User: What chemical problem does this site on ribosome maturation factor RimM pose for a 65-residue minibinder?

Target: MEKDMEKLRLGKVTAAVGLKGELRVYPYTDYKEKFEEIDYVLIDERRFPIEKVRYMKDMAVLKLSGIDDRTGAEGYKGKELFIFRKDAPPLPEDTYYVKYLIGLDVLDEEGKRVGRLKEVMLYEAHDIYMIEPDDGEKPFPVPAVEEFIKEVDLEKKVIIVRLIEGLREL

Starting binder: RVEFPLDQPGAALRAQGKPVEEFTEEDRARWREVLEMLIRMFRPLASNPKFRRYLEHYEAAAALL

Predicted complex (target, then binder):
Amino acid sequence: MEKDMEKLRLGKVTAAVGLKGELRVYPYTDYKEKFEEIDYVLIDERRFPIEKVRYMKDMAVLKLSGIDDRTGAEGYKGKELFIFRKDAPPLPEDTYYVKYLIGLDVLDEEGKRVGRLKEVMLYEAHDIYMIEPDDGEKPFPVPAVEEFIKEVDLEKKVIIVRLIEGLREL
Amino acid sequence: RVEFPLDQPGAALRAQGKPVEEFTEEDRARWREVLEMLIRMFRPLASNPKFRRYLEHYEAAAALL
């Protein structure tokens, strides 16, 4: 049984570009530059090798094998792009997939348990970790930056956070 | 170092993220609540210039919602 068939969502086709089958893609979070690091995308479970990548502002523009004219490309408007997880490039250091962070134990820098990571909210400047305390109080936000997130250990299933005066007193 | 991480990803992929253009009023209300909590957390810390930049950023973002 192959557990490697999990798919990661890369972006969404917003338009056909030009006359030679290029697709304009809104990249989901960190994939703009990473389209140059992968060999293919999946659309509707079909594999399409990537021939060319270029960028326009916040968008990627992809030429895919087998989509060679505007008419063909227009048929993909609105469809999402995926890759099998096993073929995704390694993440940069200190970068994680959200689904593997949810539910991790959250400790302070002294090792005292604070709670559990309930949710990651995606924000333009940085992500926000919503931590659910053990004591039944409402989840509170911590910016997911080096100042506040000191360690993420996926093997031990632990996140170490810096709690400074004011972060919990909501 | 005190920069907001526009060039530092917090996560490589969102499990079910959506473009900002697709935000509903419910999405906006939720972000207002979260930003309000962040503003309250950082306001007492604003004497430190590093934390004041976080506060100013969140206040500006909340004003757009």

Model: It mixes nonpolar side chains with acidic loops, so a binder must cover greasy surface while accommodating nearby charges. All structures and binding outcomes here are computed, not measured.

User: Characterise the outcome of L6→Y in the binder's opening loop.

Model: Predicted binding is essentially unchanged. Leucine only grazes target E124 and A125, and tyrosine finds no lasting partner. The starting design remains the incumbent, the best so far.

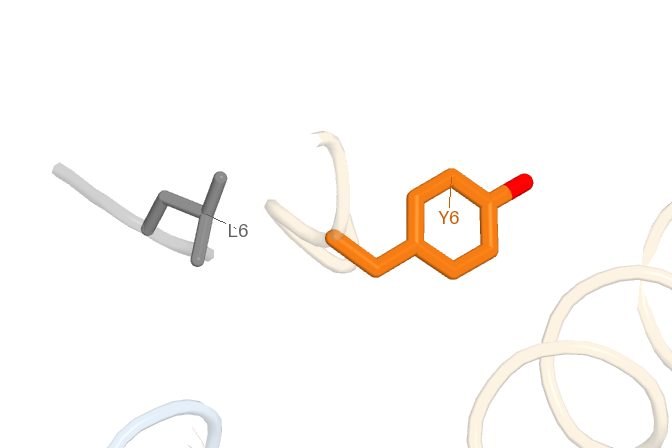
L6→Y, with no target residue near enough to draw; close-ups show old side chains gray, new ones orange and target residues blue. In every panel, a dashed line is a polar contact in that particular model; the discussion ignores those that don't recur across predictions.

User: Gain, loss or no change from V34→E in helix 1?

Model: A predicted loss, so it is dropped. Valine rests against target M121 and M130. The variant has no reliable pose, but burying a carboxylate among methionines is plausibly costly.

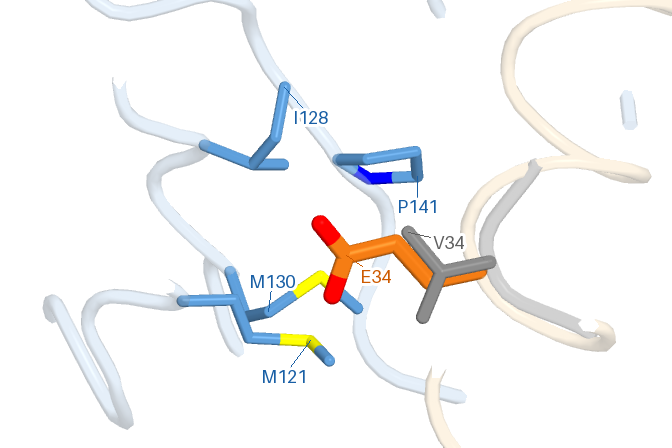
V34→E on the earlier pose, with target M121, I128, M130 and P141.

User: Tell me whether the loop mutations P9→V and L13→I leave binding better or worse.

Model: Neither; predicted binding is about equal, and the incumbent stays. Neither original residue holds the target steadily, nor does valine, and isoleucine merely brushes target Y123.

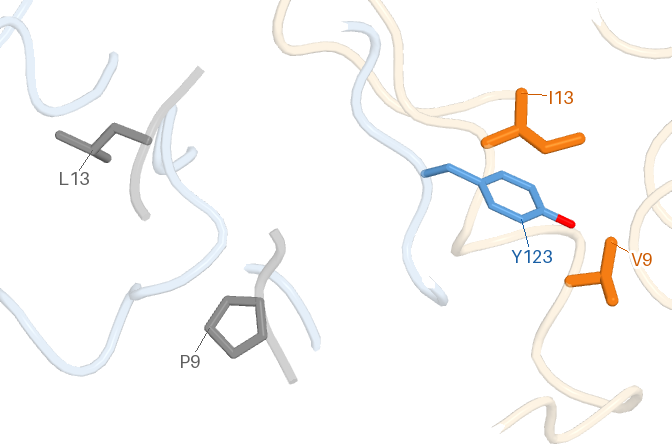
P9→V and L13→I, with target Y123.

User: How does the F4→R variant stack up against the incumbent?

Model: Ahead of it in the predictions, so it takes over. In a shifted pose, this loop position trades contact with target A125 for salt bridges to target D30 and D127. A positive side chain probably suits that acidic patch.

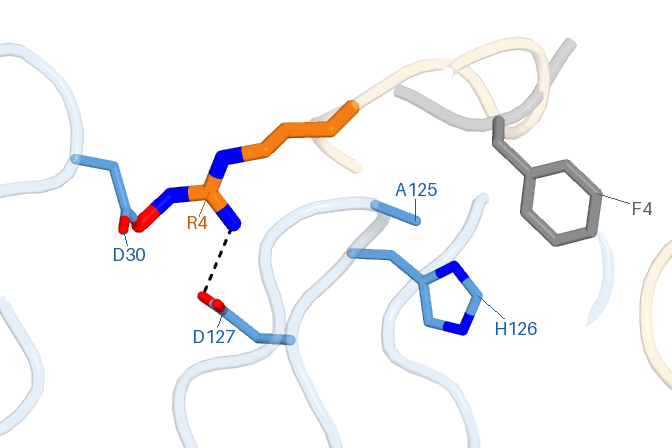
F4→R, with target D30, A125, H126 and D127.

User: What's V2→I likely to do to binding?

Model: Likely nothing, by prediction, so valine stays. Isoleucine keeps the contact with target I149, adds V145 and E146, and makes a backbone hydrogen bond to D94. Binder R4 loses its bridge to target D30, perhaps cancelling the benefit.

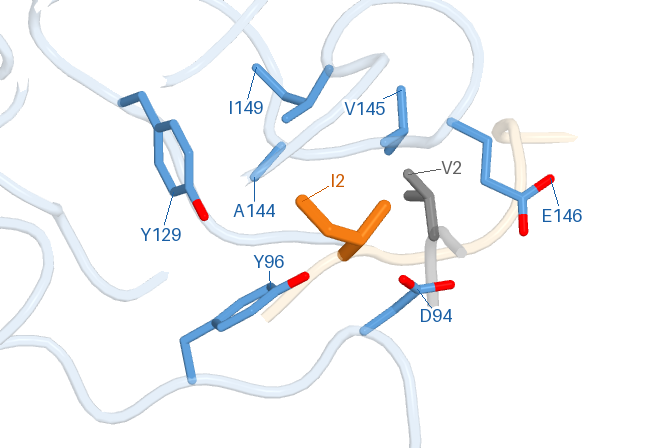
V2→I, with target D94, V145, E146 and I149.

User: Characterise the outcome of Q16→N with F51→Y.

Model: Improved predicted binding; both are carried forward. Loop position 16 goes from skimming target E119 to a backbone hydrogen bond with target L122. In helix 2, tyrosine preserves the ring's contacts with target E147 and F148 and adds a hydrogen bond to E147. Either mutation could be responsible.

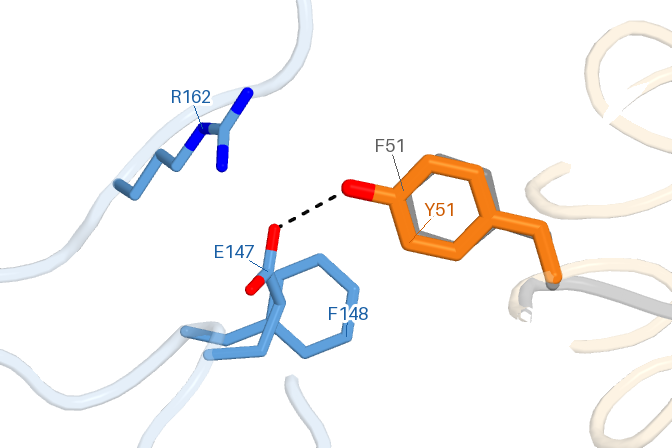
F51→Y, with target E147, F148 and R162.

User: Gain, loss or no change from M41→L, Y51→K and Y58→F?

Model: A predicted loss, and none is kept. In helix 1, leucine gives up target P141 and L170. Lysine forms a salt bridge with target E147 but leaves F148. In helix 2, phenylalanine lacks the hydroxyl to bond target H126 and moves toward I128 and P143. The blame cannot be apportioned.

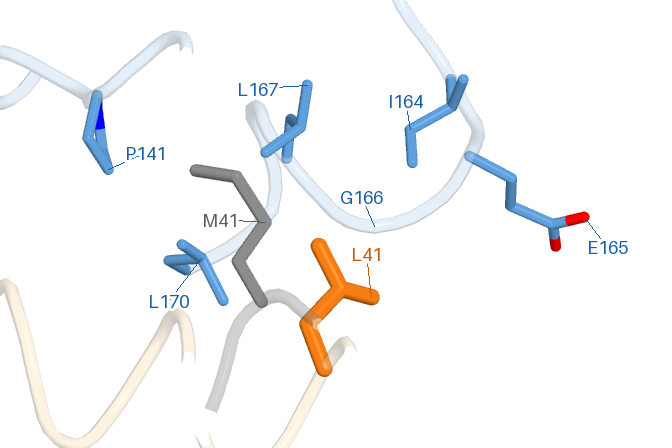
M41→L, with target P141, I164, G166, L167 and L170.

User: Does R14→Q with H57→N leave binding better or worse?

Model: Worse, as modelled, so the incumbent holds. Loop arginine hydrogen-bonds to target Y26 and the E124 backbone, whereas glutamine only grazes L122. Asparagine in helix 2 still bonds target Y123 but loses A125. The lost arginine contacts are a plausible cause.

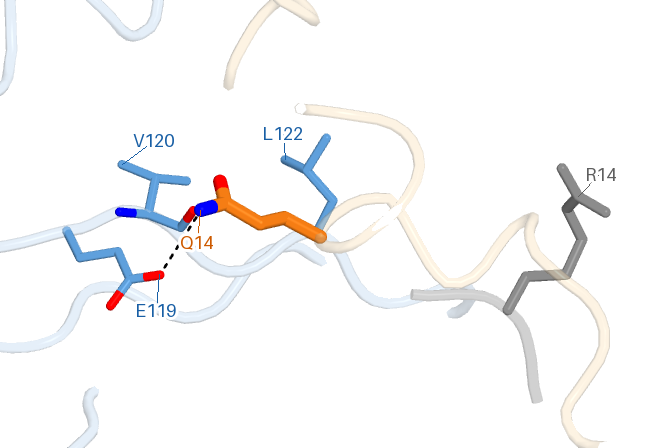
R14→Q, with target E119, V120 and L122.

User: How does R14→Q with M41→F stack up?

Model: Behind the incumbent in the predictions, and set aside. Glutamine again forfeits target Y26 and E124, settling against L122. Phenylalanine exchanges target P141 for I164 and G166. Suspicion falls on the repeated R14→Q, though it is never tested alone.

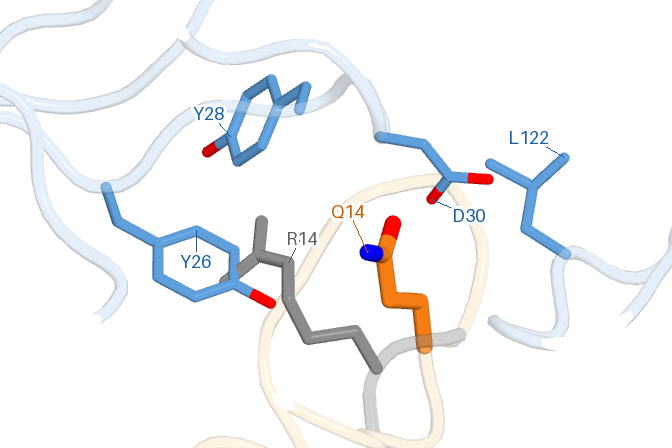
R14→Q, with target Y26, Y28, D30 and L122.

User: What are R30→N, H57→Y and Y58→L likely to do?

Model: Likely diminish binding greatly, by prediction; all are discarded. In helix 1, the short, neutral asparagine loses arginine's salt bridge to target E119. Tyrosine touches target Y123 without histidine's hydrogen bond, and leucine abandons target H126. Several polar anchors vanish together, so none takes sole blame.

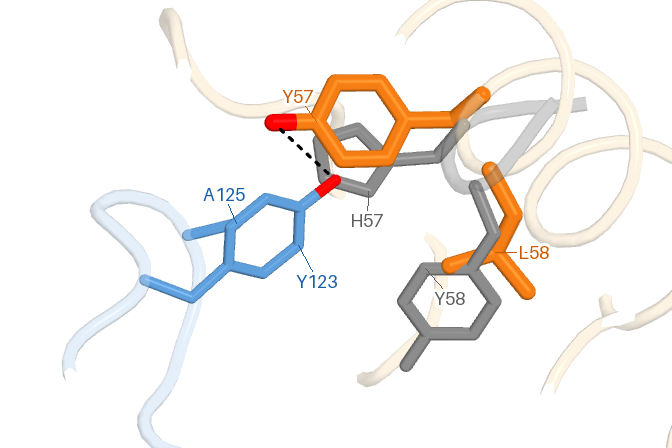
H57→Y and Y58→L, with target Y123 and A125.

User: Characterise the outcome of V34→A.

Model: Improved predicted binding, giving a new incumbent. Position 34 moves from target M121 and M130 to M130 and P141. The pose shifts, with binder L13 reaching target M121 and binder R14 releasing target Y26 and bonding backbone to backbone with L122. Considering glutamate too, I infer that this spot suits something small and nonpolar.

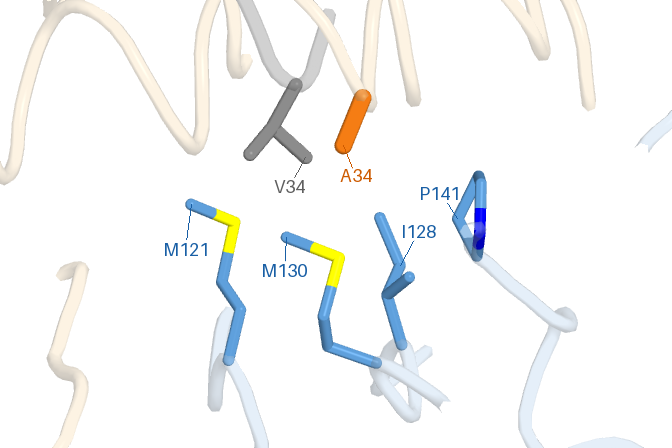
V34→A, with target M121, I128, M130 and P141.

User: Gain, loss or no change from R14→Q with H57→N on this incumbent?

Model: No predicted change, so neither is adopted. Position 14 now holds target L122 through its backbone, which glutamine does too. Asparagine swaps histidine's bonds to the target Y123 and H126 backbones for one to A125. The pair's earlier cost apparently depends on the pose.

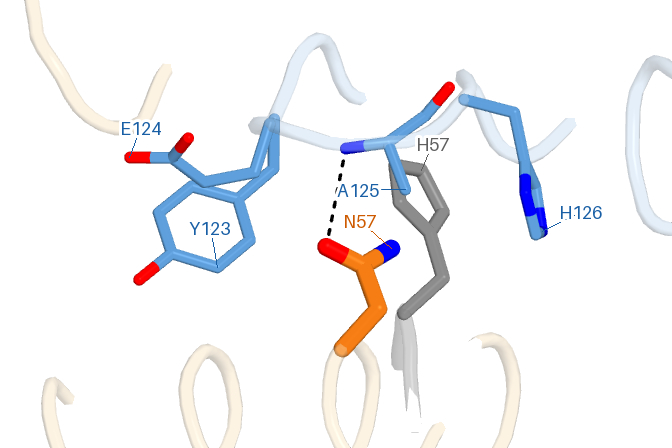
H57→N, with target Y123, E124, A125 and H126.

User: Tell me whether E3→H, L6→P and M41→H leave binding better or worse.

Model: Better, as modelled, and the variant becomes the incumbent. Positions 3 and 6 touch lightly before and after, now near target D30 and Y28 respectively. H41 keeps target I164 but loses L167. As the pose shifts, binder P9, E33 and R40 engage target Y28, K138 and L167 respectively. Removing an acid near acidic loops may help, but no mutation is isolated.

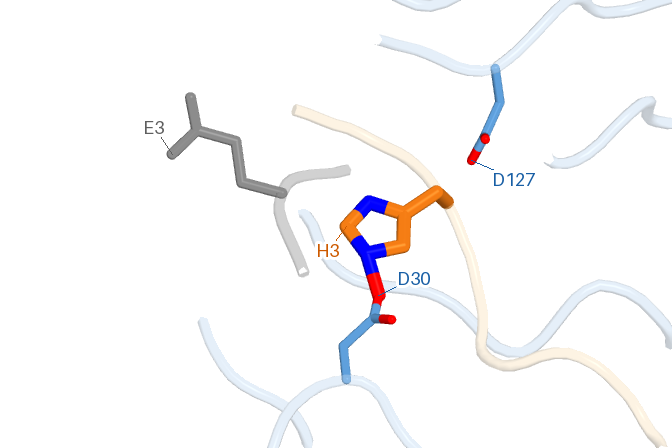
E3→H, with target D30 and D127.

User: How does P9→V with L13→K stack up?

Model: Behind in the predictions, so it is dropped. Proline now lies against target Y26 and Y28, and leucine against M121 and Y123. Valine and lysine lose those contacts. These once idle binder positions seem to matter in this pose.

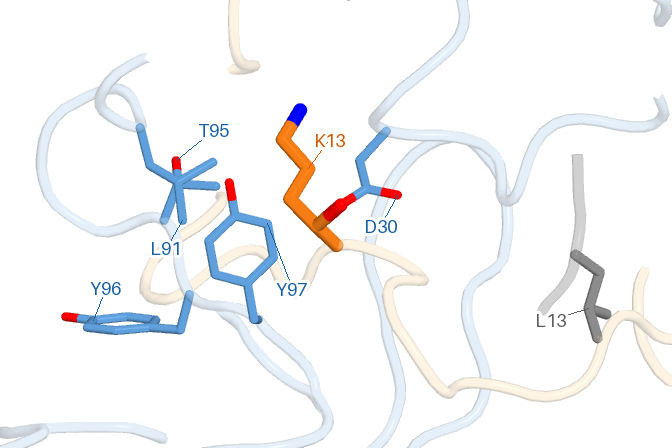
L13→K, with target D30, L91, T95, Y96 and Y97.

User: What's L35→K in helix 1 likely to do?

Model: Likely diminish binding, the prediction says, so leucine stays. It only brushes target I128, while lysine leans on M121. A charge beside that nonpolar patch is probably unfavorable, despite the added contact.

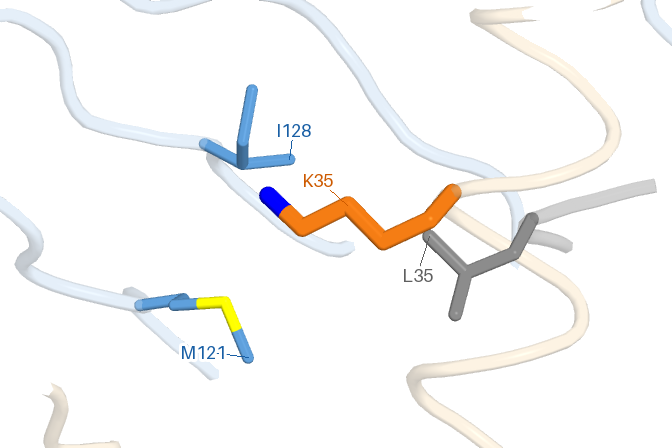
L35→K, with target M121 and I128.

User: Characterise the outcome of H57→T.

Model: Unchanged predicted binding; histidine is retained. Threonine still meets target Y123 and H126 but loses E124, A125 and the hydrogen bond to the H126 backbone, suggesting those are dispensable.

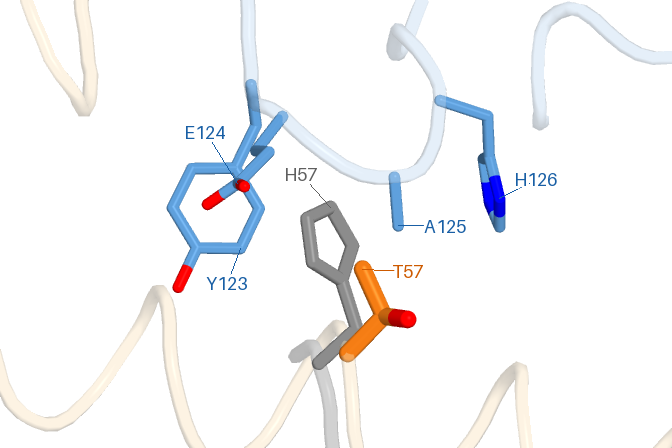
H57→T, with target Y123, E124, A125 and H126.

User: Gain, loss or no change from E33→R in helix 1?

Model: No predicted change, and the incumbent stands. The salt bridge to target K138 becomes an encounter between like charges, perhaps offset by arginine's new hydrogen bond to the target P139 backbone.

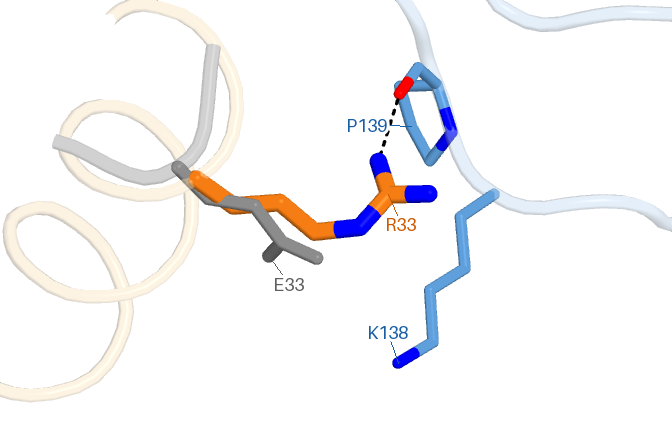
E33→R, with target K138 and P139.

User: Do H3→N, R4→L and H57→Y leave binding better or worse?

Model: Neither; predicted binding looks about equal, so they are not kept. Binder H3 and R4 by now only skim the target. Asparagine hydrogen-bonds to target D127, leucine nestles against target L91 and Y97, and tyrosine reproduces the contacts of binder H57. The contacts don't explain why nothing is gained.

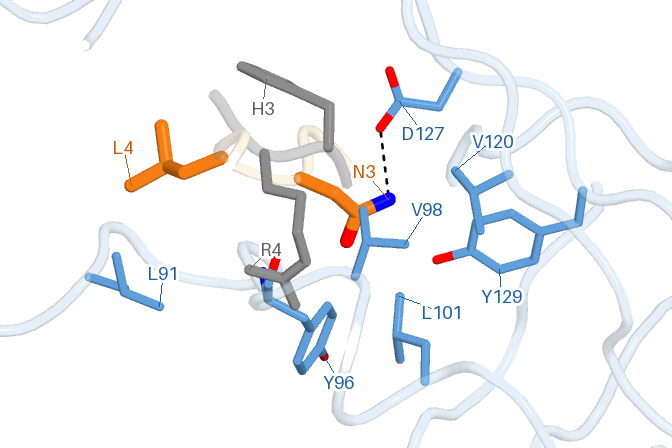
H3→N and R4→L, with target L91, Y96, V98 and D127.

User: Which design is best overall?

Model: The one carrying E3→H, F4→R, L6→P, Q16→N, V34→A, M41→H and F51→Y. It is predicted to bind far better than the start, with a confidently modelled interface.

Final binder: RVHRPPDQPGAALRANGKPVEEFTEEDRARWREALEMLIRHFRPLASNPKYRRYLEHYEAAAALL

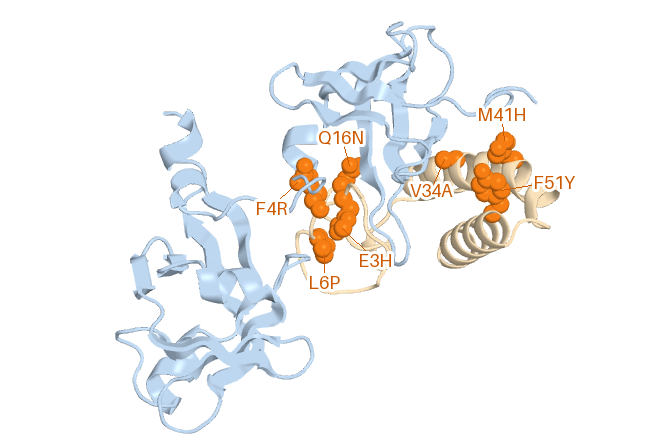
The final complex, target pale blue and binder pale orange, with side chains that differ from the start as orange spheres.

User: What does this target want from a binder?

Model: The predictions favor a nonpolar face on helix 1: binder W31, a small A34, M37, L38 and F42 cover target M121, I128, M130, P141 and F148. Around it, they favor binder R30 paired with target E119, and hydroxyl-bearing rings at 51 and 58 for target E147 and H126, although those three positions change only alongside others.

In the final pose, they also favor nonpolar P9 and L13 against the target's tyrosines, and binder position 14 bonded to the target L122 backbone. Binder positions 33 and 57 tolerate alternatives, and arginine at 4 helps early but appears replaceable later. The predictions disfavor glutamate at 34, lysine at 35, and removing several polar anchors at once.